Client: Which surface of the target does this binder cover?

Consultant: The target is a bacterial acylphosphatase, and the binder, a nanobody, lies across two helices and their adjoining loops. The patch mixes charged residues, glutamines and a few hydrophobic side chains. The structures and outcomes here are computational predictions, likely but not verified by measurement.

Client: These are the sequences, each numbered sequentially, with no antibody scheme.

Target: MRRWEIDVQGKVQGVLFRASARDVAKKLGLKGYAMNCGDGTVHISVEGPEEQLDQFLQWCHQGPPAAVVTAVDHKISEPVGYQEFFIKR

Starting nanobody: QVQLQESGGGLVQAGGSLRLSCAASGSNFRILGADWDRQAPGKQRELVATITADGDTDYADSVKGRFTISRDNAKNTVYLQMNSLKPEDTAVYYCNALIGLENGQLEDYWGQGTQVTVSS

Predicted structure:
Amino acid sequence: MRRWEIDVQGKVQGVLFRASARDVAKKLGLKGYAMNCGDGTVHISVEGPEEQLDQFLQWCHQGPPAAVVTAVDHKISEPVGYQEFFIKR
Amino acid sequence: QVQLQESGGGLVQAGGSLRLSCAASGSNFRILGADWDRQAPGKQRELVATITADGDTDYADSVKGRFTISRDNAKNTVYLQMNSLKPEDTAVYYCNALIGLENGQLEDYWGQGTQVTVSS
Repeated sequence: MRRWEIDVQGKVQGVLFRASARDVAKKLGLKGYAMNCGDGTVHISVEGPEEQLDQFLQWCHQGPPAAVVTAVDHKISEPVGYQEFFIKR
Repeated sequence: QVQLQESGGGLVQAGGSLRLSCAASGSNFRILGADWDRQAPGKQRELVATITADGDTDYADSVKGRFTISRDNAKNTVYLQMNSLKPEDTAVYYCNALIGLENGQLEDYWGQGTQVTVSS
């Protein structure tokens, strides 16, 4: 059980990125949130088993069909104990 | 490359049961997680049940205690057991699955839907 802080760059806001991330995370059994940042990026805090986190990171490089992902960075952190995956303002 | 096919829908009297199946076919894939959604005439599609990659399940409040989602990995099939059916359960039921492909890509697939009609 680990928590990853993921930053996604590109054409990633206004393209259903957060909604799509929630759907993927839910099916993978991951918890956390996704939010749009003021600099145009999407930030995702996500925790769960490392295998599912790796799969989620791979999906972040893809993004939903309308997205154009140019970079994905992540950092490992301690779990917080999220109970769901939600969209954060 | 991957296709989902729902089956098991039909007409049933209130209080009855149905079991829906969602069979995935194709080569070199695995189901990572799946949902059952439904859409009644004139209403928005709603999430009914989820099964995760770890096998955890979650349900909409309107079906909790009556519906059970499950899966058989050997058959690449996801099920929805629907008990104590009510007329308000009448809808087209859709299977949606997150599929892991051989190249590591994750793809979201939808079935075509199966009609469930519950008569009073």

With that design as the reference, what does the binder mutation Q105R do in round 1?

Consultant: The modelled interface improves, and this becomes the reference. In CDR3, arginine rests against target Q62 just as glutamine does, so the contacts leave the gain unexplained.

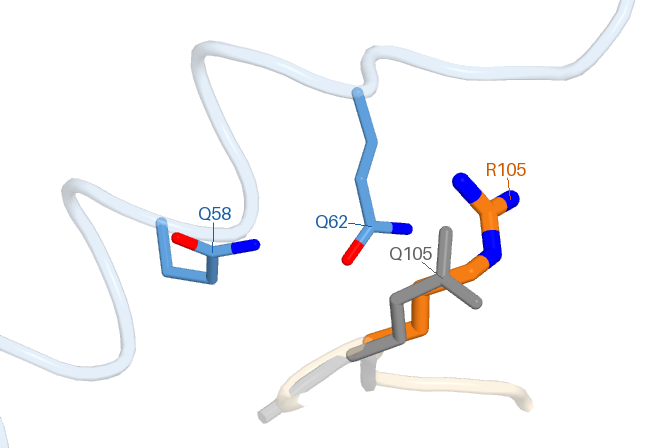
Q105R near target Q58 and Q62, with the old side chain gray, the new one orange and target residues blue. These views use one predicted model apiece and draw its polar contacts as dashes; the text follows the consensus of the predictions, so the two can differ.

Client: What about A53D in round 2?

Consultant: It comes out behind in the prediction. This CDR2 residue keeps its backbone hydrogen bond to target K27, but trades packing on L28 for a hydrogen bond to Q52. A carboxylate probably suits the leucine's nonpolar surface less well than a methyl group.

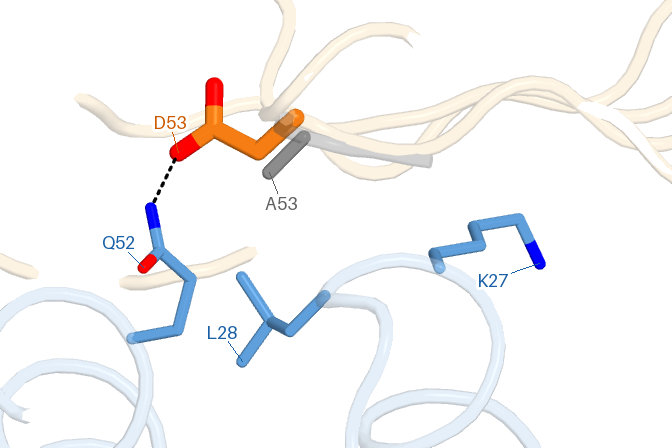
A53D with target K27, L28 and Q52.

Client: Round 3 makes L98Y.

Consultant: That is a far poorer predicted binder. The CDR3 leucine nestles against target V24, K27 and L28, whereas with tyrosine the model finds no convincing placement for the nanobody. The ring is probably too bulky for this spot.

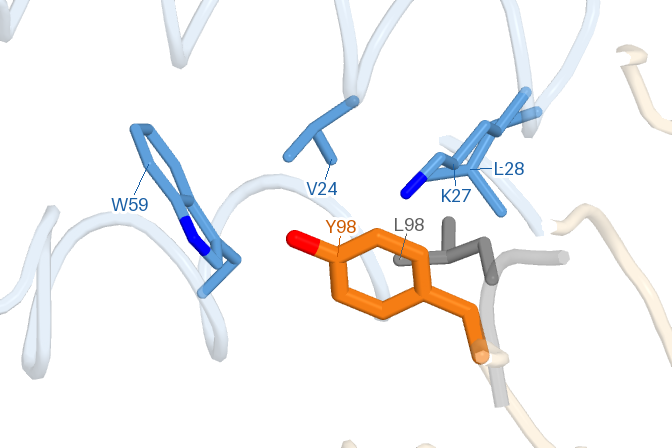
L98Y with target V24, K27, L28 and W59.

Client: How do L32V, R105A and L106I fare in round 4?

Consultant: The modelled interface deteriorates. In CDR1, the shorter valine hardly reaches target L28 and Q55, which leucine covers. Alanine loses Q62, and isoleucine adds Q58 but gives up the backbone hydrogen bond to Q62. Binder A53 also loses its hold on K27 and L28, though binder T50 and T52 now meet K27. No one mutation can be blamed.

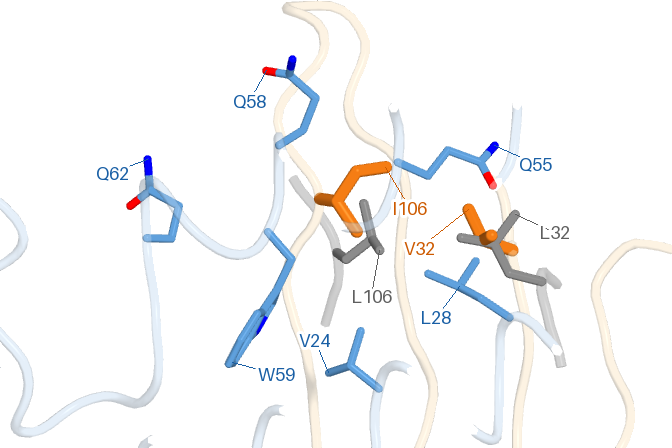
L106I and L32V with target V24, L28, Q55, Q58, W59 and Q62.

Client: Round 5 pairs I51V with G104Q.

Consultant: The pair is inferior by the score. Binder position 51 only grazes K27 either way. Glutamine packs against target Q58, which glycine merely brushes, but binder R105 loses Q62 and L106 loses Q55. Replacing the flexible glycine may shift CDR3.

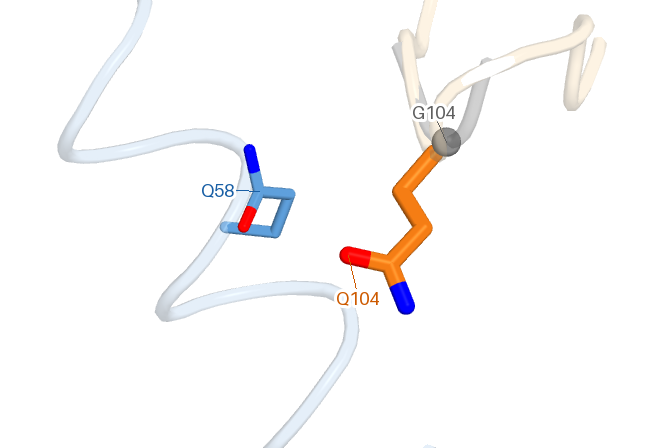
G104Q beside target Q58.

Client: And N96E, G104R and R105E in round 6?

Consultant: The variant is predicted to bind much more weakly. In the reference, CDR3's N96 hydrogen-bonds to target K27, G104 skims Q58 and Q62, and R105 leans on Q62. Glutamate might seem a natural partner for the lysine, yet the variant has no reliable pose from which to judge.

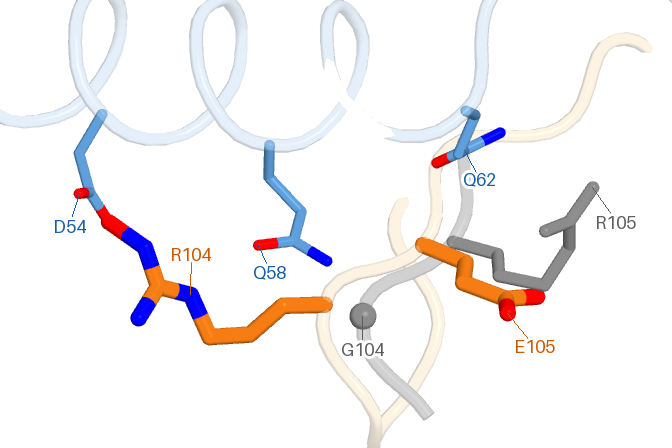
G104R and R105E with target D54, Q58 and Q62.

Client: Round 7 combines N96A and G104E.

Consultant: This falls far behind in the prediction, with no dependable binding position. Alanine cannot make the side-chain hydrogen bond to K27, and glutamate may restrict the loop where glycine lets it bend. Either could matter.

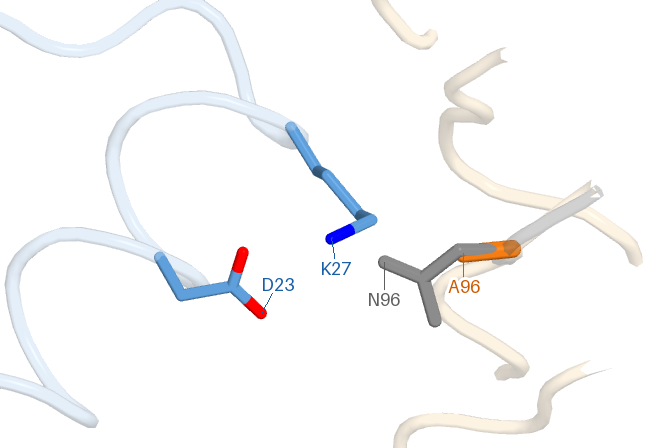
N96A laid onto the earlier design's pose, with target D23 and K27.

Client: What happens with D54T and E102A in round 8?

Consultant: The result is a better predicted binder and the new reference. In CDR2, aspartate by this stage only brushes target P49, while threonine packs against P49 and Q52, perhaps helped by its methyl group. Binder position 102 has no steady contact before or after. Both mutations remove a negative charge, and their effects cannot be separated.

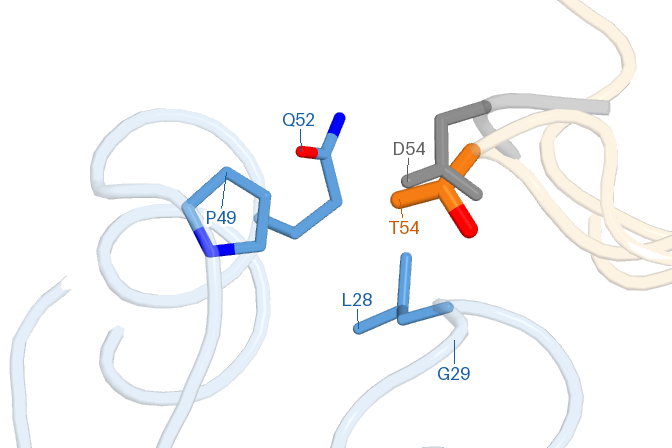
D54T with target L28, G29, P49 and Q52.

Client: Round 9 brings R30Y, L98H and G104Q.

Consultant: The modelled interface deteriorates sharply, and no trustworthy pose emerges. Tyrosine cannot make the salt bridge between CDR1's R30 and target E51, histidine puts a polar ring where leucine meets V24, K27 and L28, and glutamine replaces the glycine beside Q58. Round 3 makes position 98 a suspect.

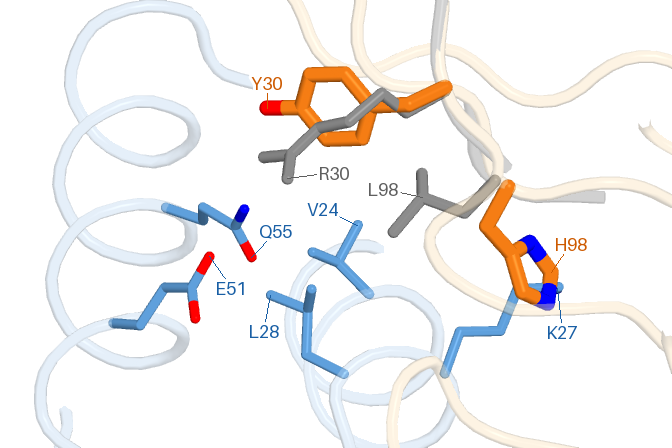
L98H and R30Y laid onto the earlier design's pose, with target V24, K27, L28, E51 and Q55.

Client: What of G100M, L106I and D108I in round 10?

Consultant: This CDR3 trio is superior by the score and becomes the reference. Methionine reaches target Q55, where glycine has no steady contact. I106 swaps target W59 for Q58 while keeping Q55 and the backbone hydrogen bond to Q62. I108 trades a salt bridge with K27 for packing on target D23. Binder D35 now packs against K27, though close to the like-charged D23, and R30 loses its bridge to E51. Extra packing may outweigh the lost charge pairs, but the credit belongs to the set.

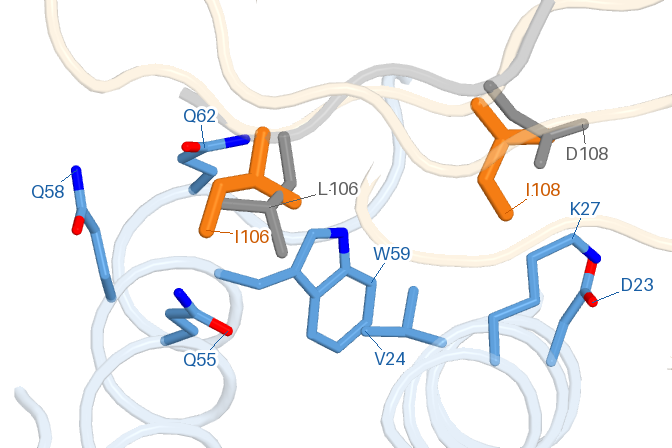
L106I and D108I with target D23, V24, K27, Q55, Q58, W59 and Q62.

Client: Round 11 introduces D35Y and I106R.

Consultant: The variant is far inferior by the score and cannot be placed with confidence. Tyrosine removes CDR1's salt bridge to K27, while arginine brings a long, charged chain where isoleucine fits against Q55 and Q58. Both are plausible causes.

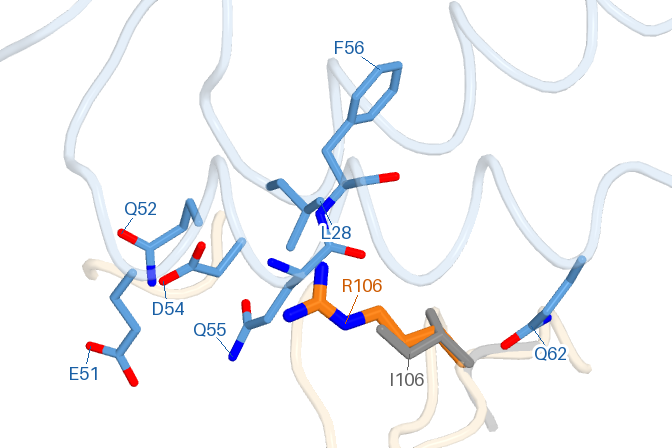
I106R laid onto the earlier design's pose, with target L28, E51, Q52, D54, Q55, F56 and Q62.

Client: How about G33T, D58T and L98R in round 12?

Consultant: Predicted binding is much weaker, with no settled pose. Binder G33 and D58 only skim target K27 and K26, respectively. L98 has far more contact, and arginine there would put positive charge beside K27 and against hydrophobic V24 and L28. That is my main suspect, though it is not isolated.

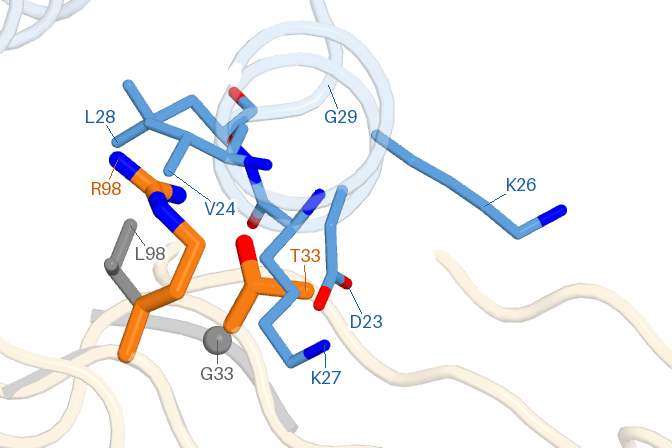
L98R and G33T laid onto the earlier design's pose, with target D23, V24, K26, K27, L28 and G29.

Client: Round 13 has L98K with I106V.

Consultant: This is a much poorer predicted binder, again lacking a credible pose. Lysine presumably suits leucine's nonpolar seat as badly as arginine, and valine offers less surface than isoleucine to Q55 and Q58.

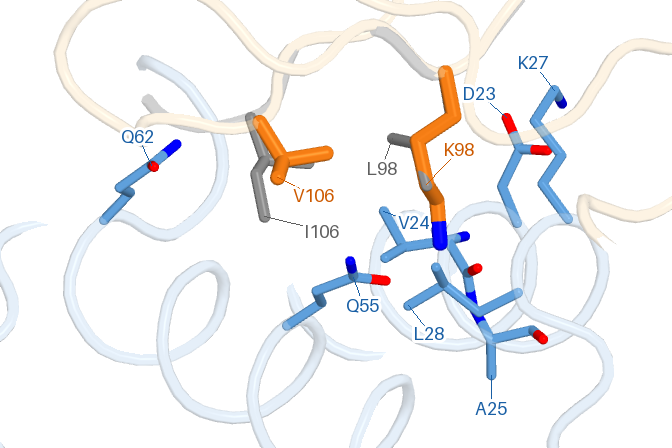
I106V and L98K laid onto the earlier design's pose, with target D23, V24, A25, K27, L28, Q55 and Q62.

Client: And M100Q in round 14?

Consultant: It is about level by the score, so the reference stays. Methionine packs against Q55 and glutamine scarcely touches it, suggesting that this contact contributes little.

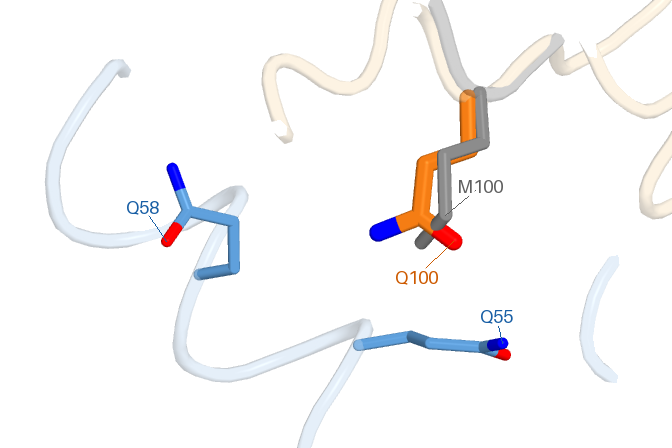
M100Q with target Q55 and Q58.

Client: Round 15 combines R30K, A34D and L98I.

Consultant: They come out far behind in the prediction. Lysine forms a salt bridge with E51, which arginine now only grazes, and isoleucine keeps leucine's three partners. Aspartate loses alanine's faint touch on K27. Binder I108 gains K27, but A53 loses K27 and L28, and T54 loses Q52. The changed branching at 98 or the new charge at 34 may dislodge CDR2.

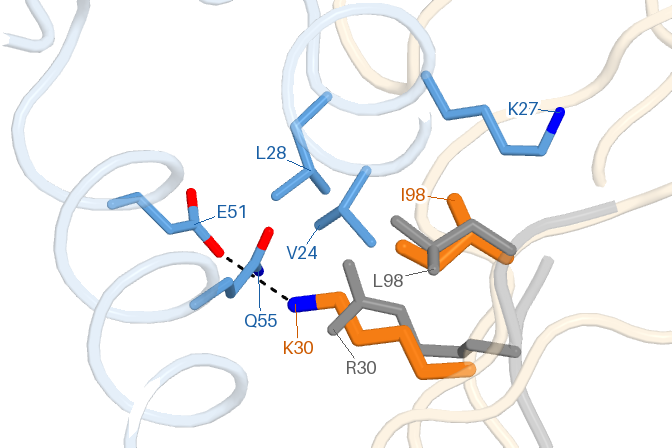
L98I and R30K with target V24, K27, L28, E51 and Q55.

Client: What does R30K do alone, in round 16?

Consultant: The prediction hardly moves, and the reference is kept. Lysine only brushes E51, much like arginine, and binder M100 slips off Q55. This points to A34D, L98I or the combination for the previous drop.

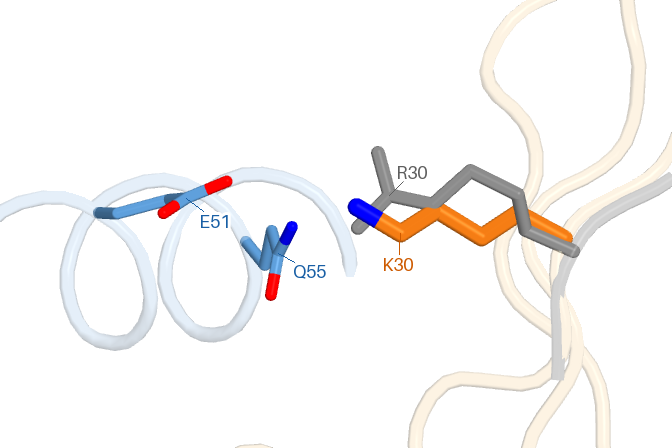
R30K with target E51 and Q55.

Client: Round 17 makes M100Y.

Consultant: Predicted binding is essentially unchanged, and the reference remains. Tyrosine leaves Q55 and just grazes Q58, so position 100 appears tolerant.

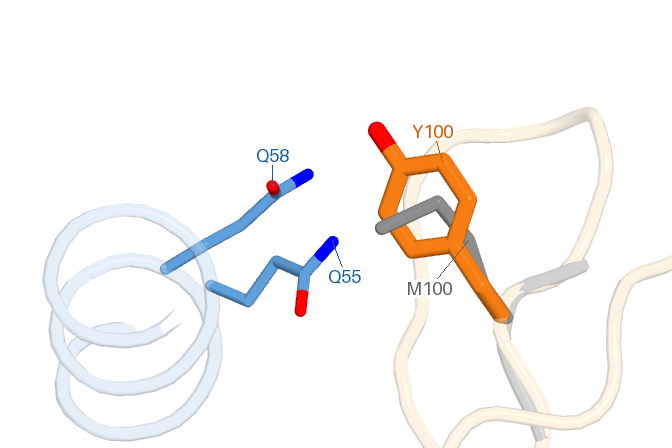
M100Y with target Q55 and Q58.

Client: What about L32F and T54Y in round 18?

Consultant: The modelled interface deteriorates greatly. Phenylalanine keeps L28 and Q55, and tyrosine keeps Q52 while adding target P49, G29 and a hydrogen bond to G29's backbone. Binder D35 loses its packing on K27, and M100 loses Q55. The rings may crowd the fit, but the contacts do not account for so large a fall.

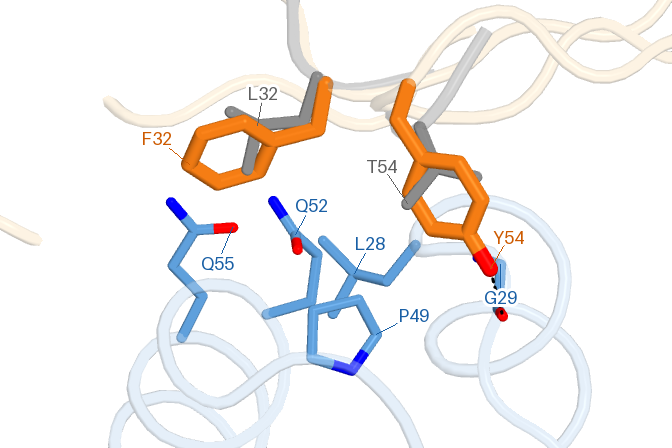
T54Y and L32F with target L28, G29, P49, Q52 and Q55.

Client: Round 19 pairs R30V with I108S.

Consultant: The score is much the same, and the reference stands. Valine loses arginine's slight contacts with E51 and Q55, serine scarcely reaches D23 where isoleucine packs, and binder M100 leaves Q55. These contacts seem dispensable.

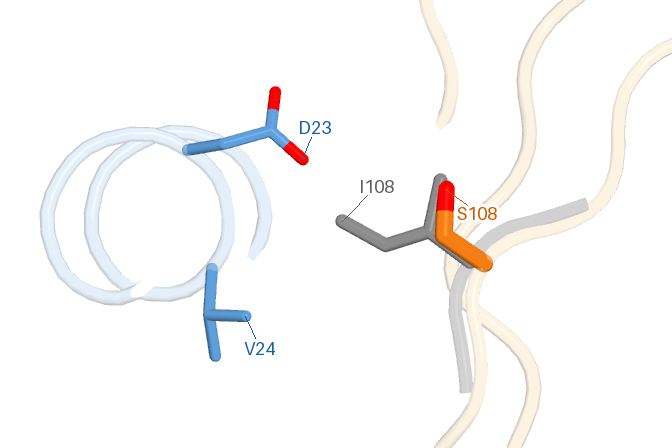
I108S with target D23 and V24.

Client: Which design is best overall?

Consultant: The one from round 10, carrying D54T, G100M, E102A, Q105R, L106I and D108I. It is predicted to bind far more tightly than the start, with a confidently modelled interface.

Its sequence: QVQLQESGGGLVQAGGSLRLSCAASGSNFRILGADWDRQAPGKQRELVATITATGDTDYADSVKGRFTISRDNAKNTVYLQMNSLKPEDTAVYYCNALIMLANGRIEIYWGQGTQVTVSS

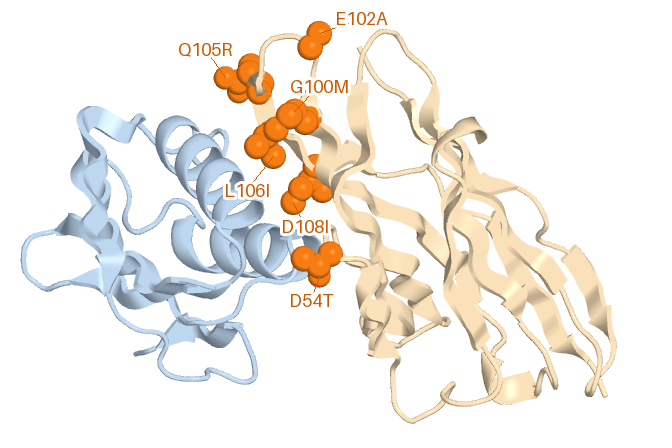
The whole final complex, with the target pale blue, the binder pale orange and side chains that differ from the start as orange spheres.

Client: So what does this target want from a binder?

Consultant: The predictions favor a close fit around target V24, K27 and L28, with leucine at binder position 98. K27 also takes a salt bridge from binder D35, a hydrogen bond from N96 and a backbone hydrogen bond from a small A53, while L32 covers L28 and Q55. On the other helix, they favor an aliphatic residue at 106 against Q55 and Q58, with its backbone bonded to Q62, flanked by binder G104 and R105. Threonine at 54 suits Q52, and positions 30, 100 and 108 tolerate variety.

The predictions disfavor tyrosine at 98 and aspartate at 53. From combined mutations, and so less certainly, they also discourage other replacements of L98, changing G104 or N96, and rings at both 32 and 54. An added hydrogen bond or salt bridge does not appear to make up for disturbing the fit around K27 and L28.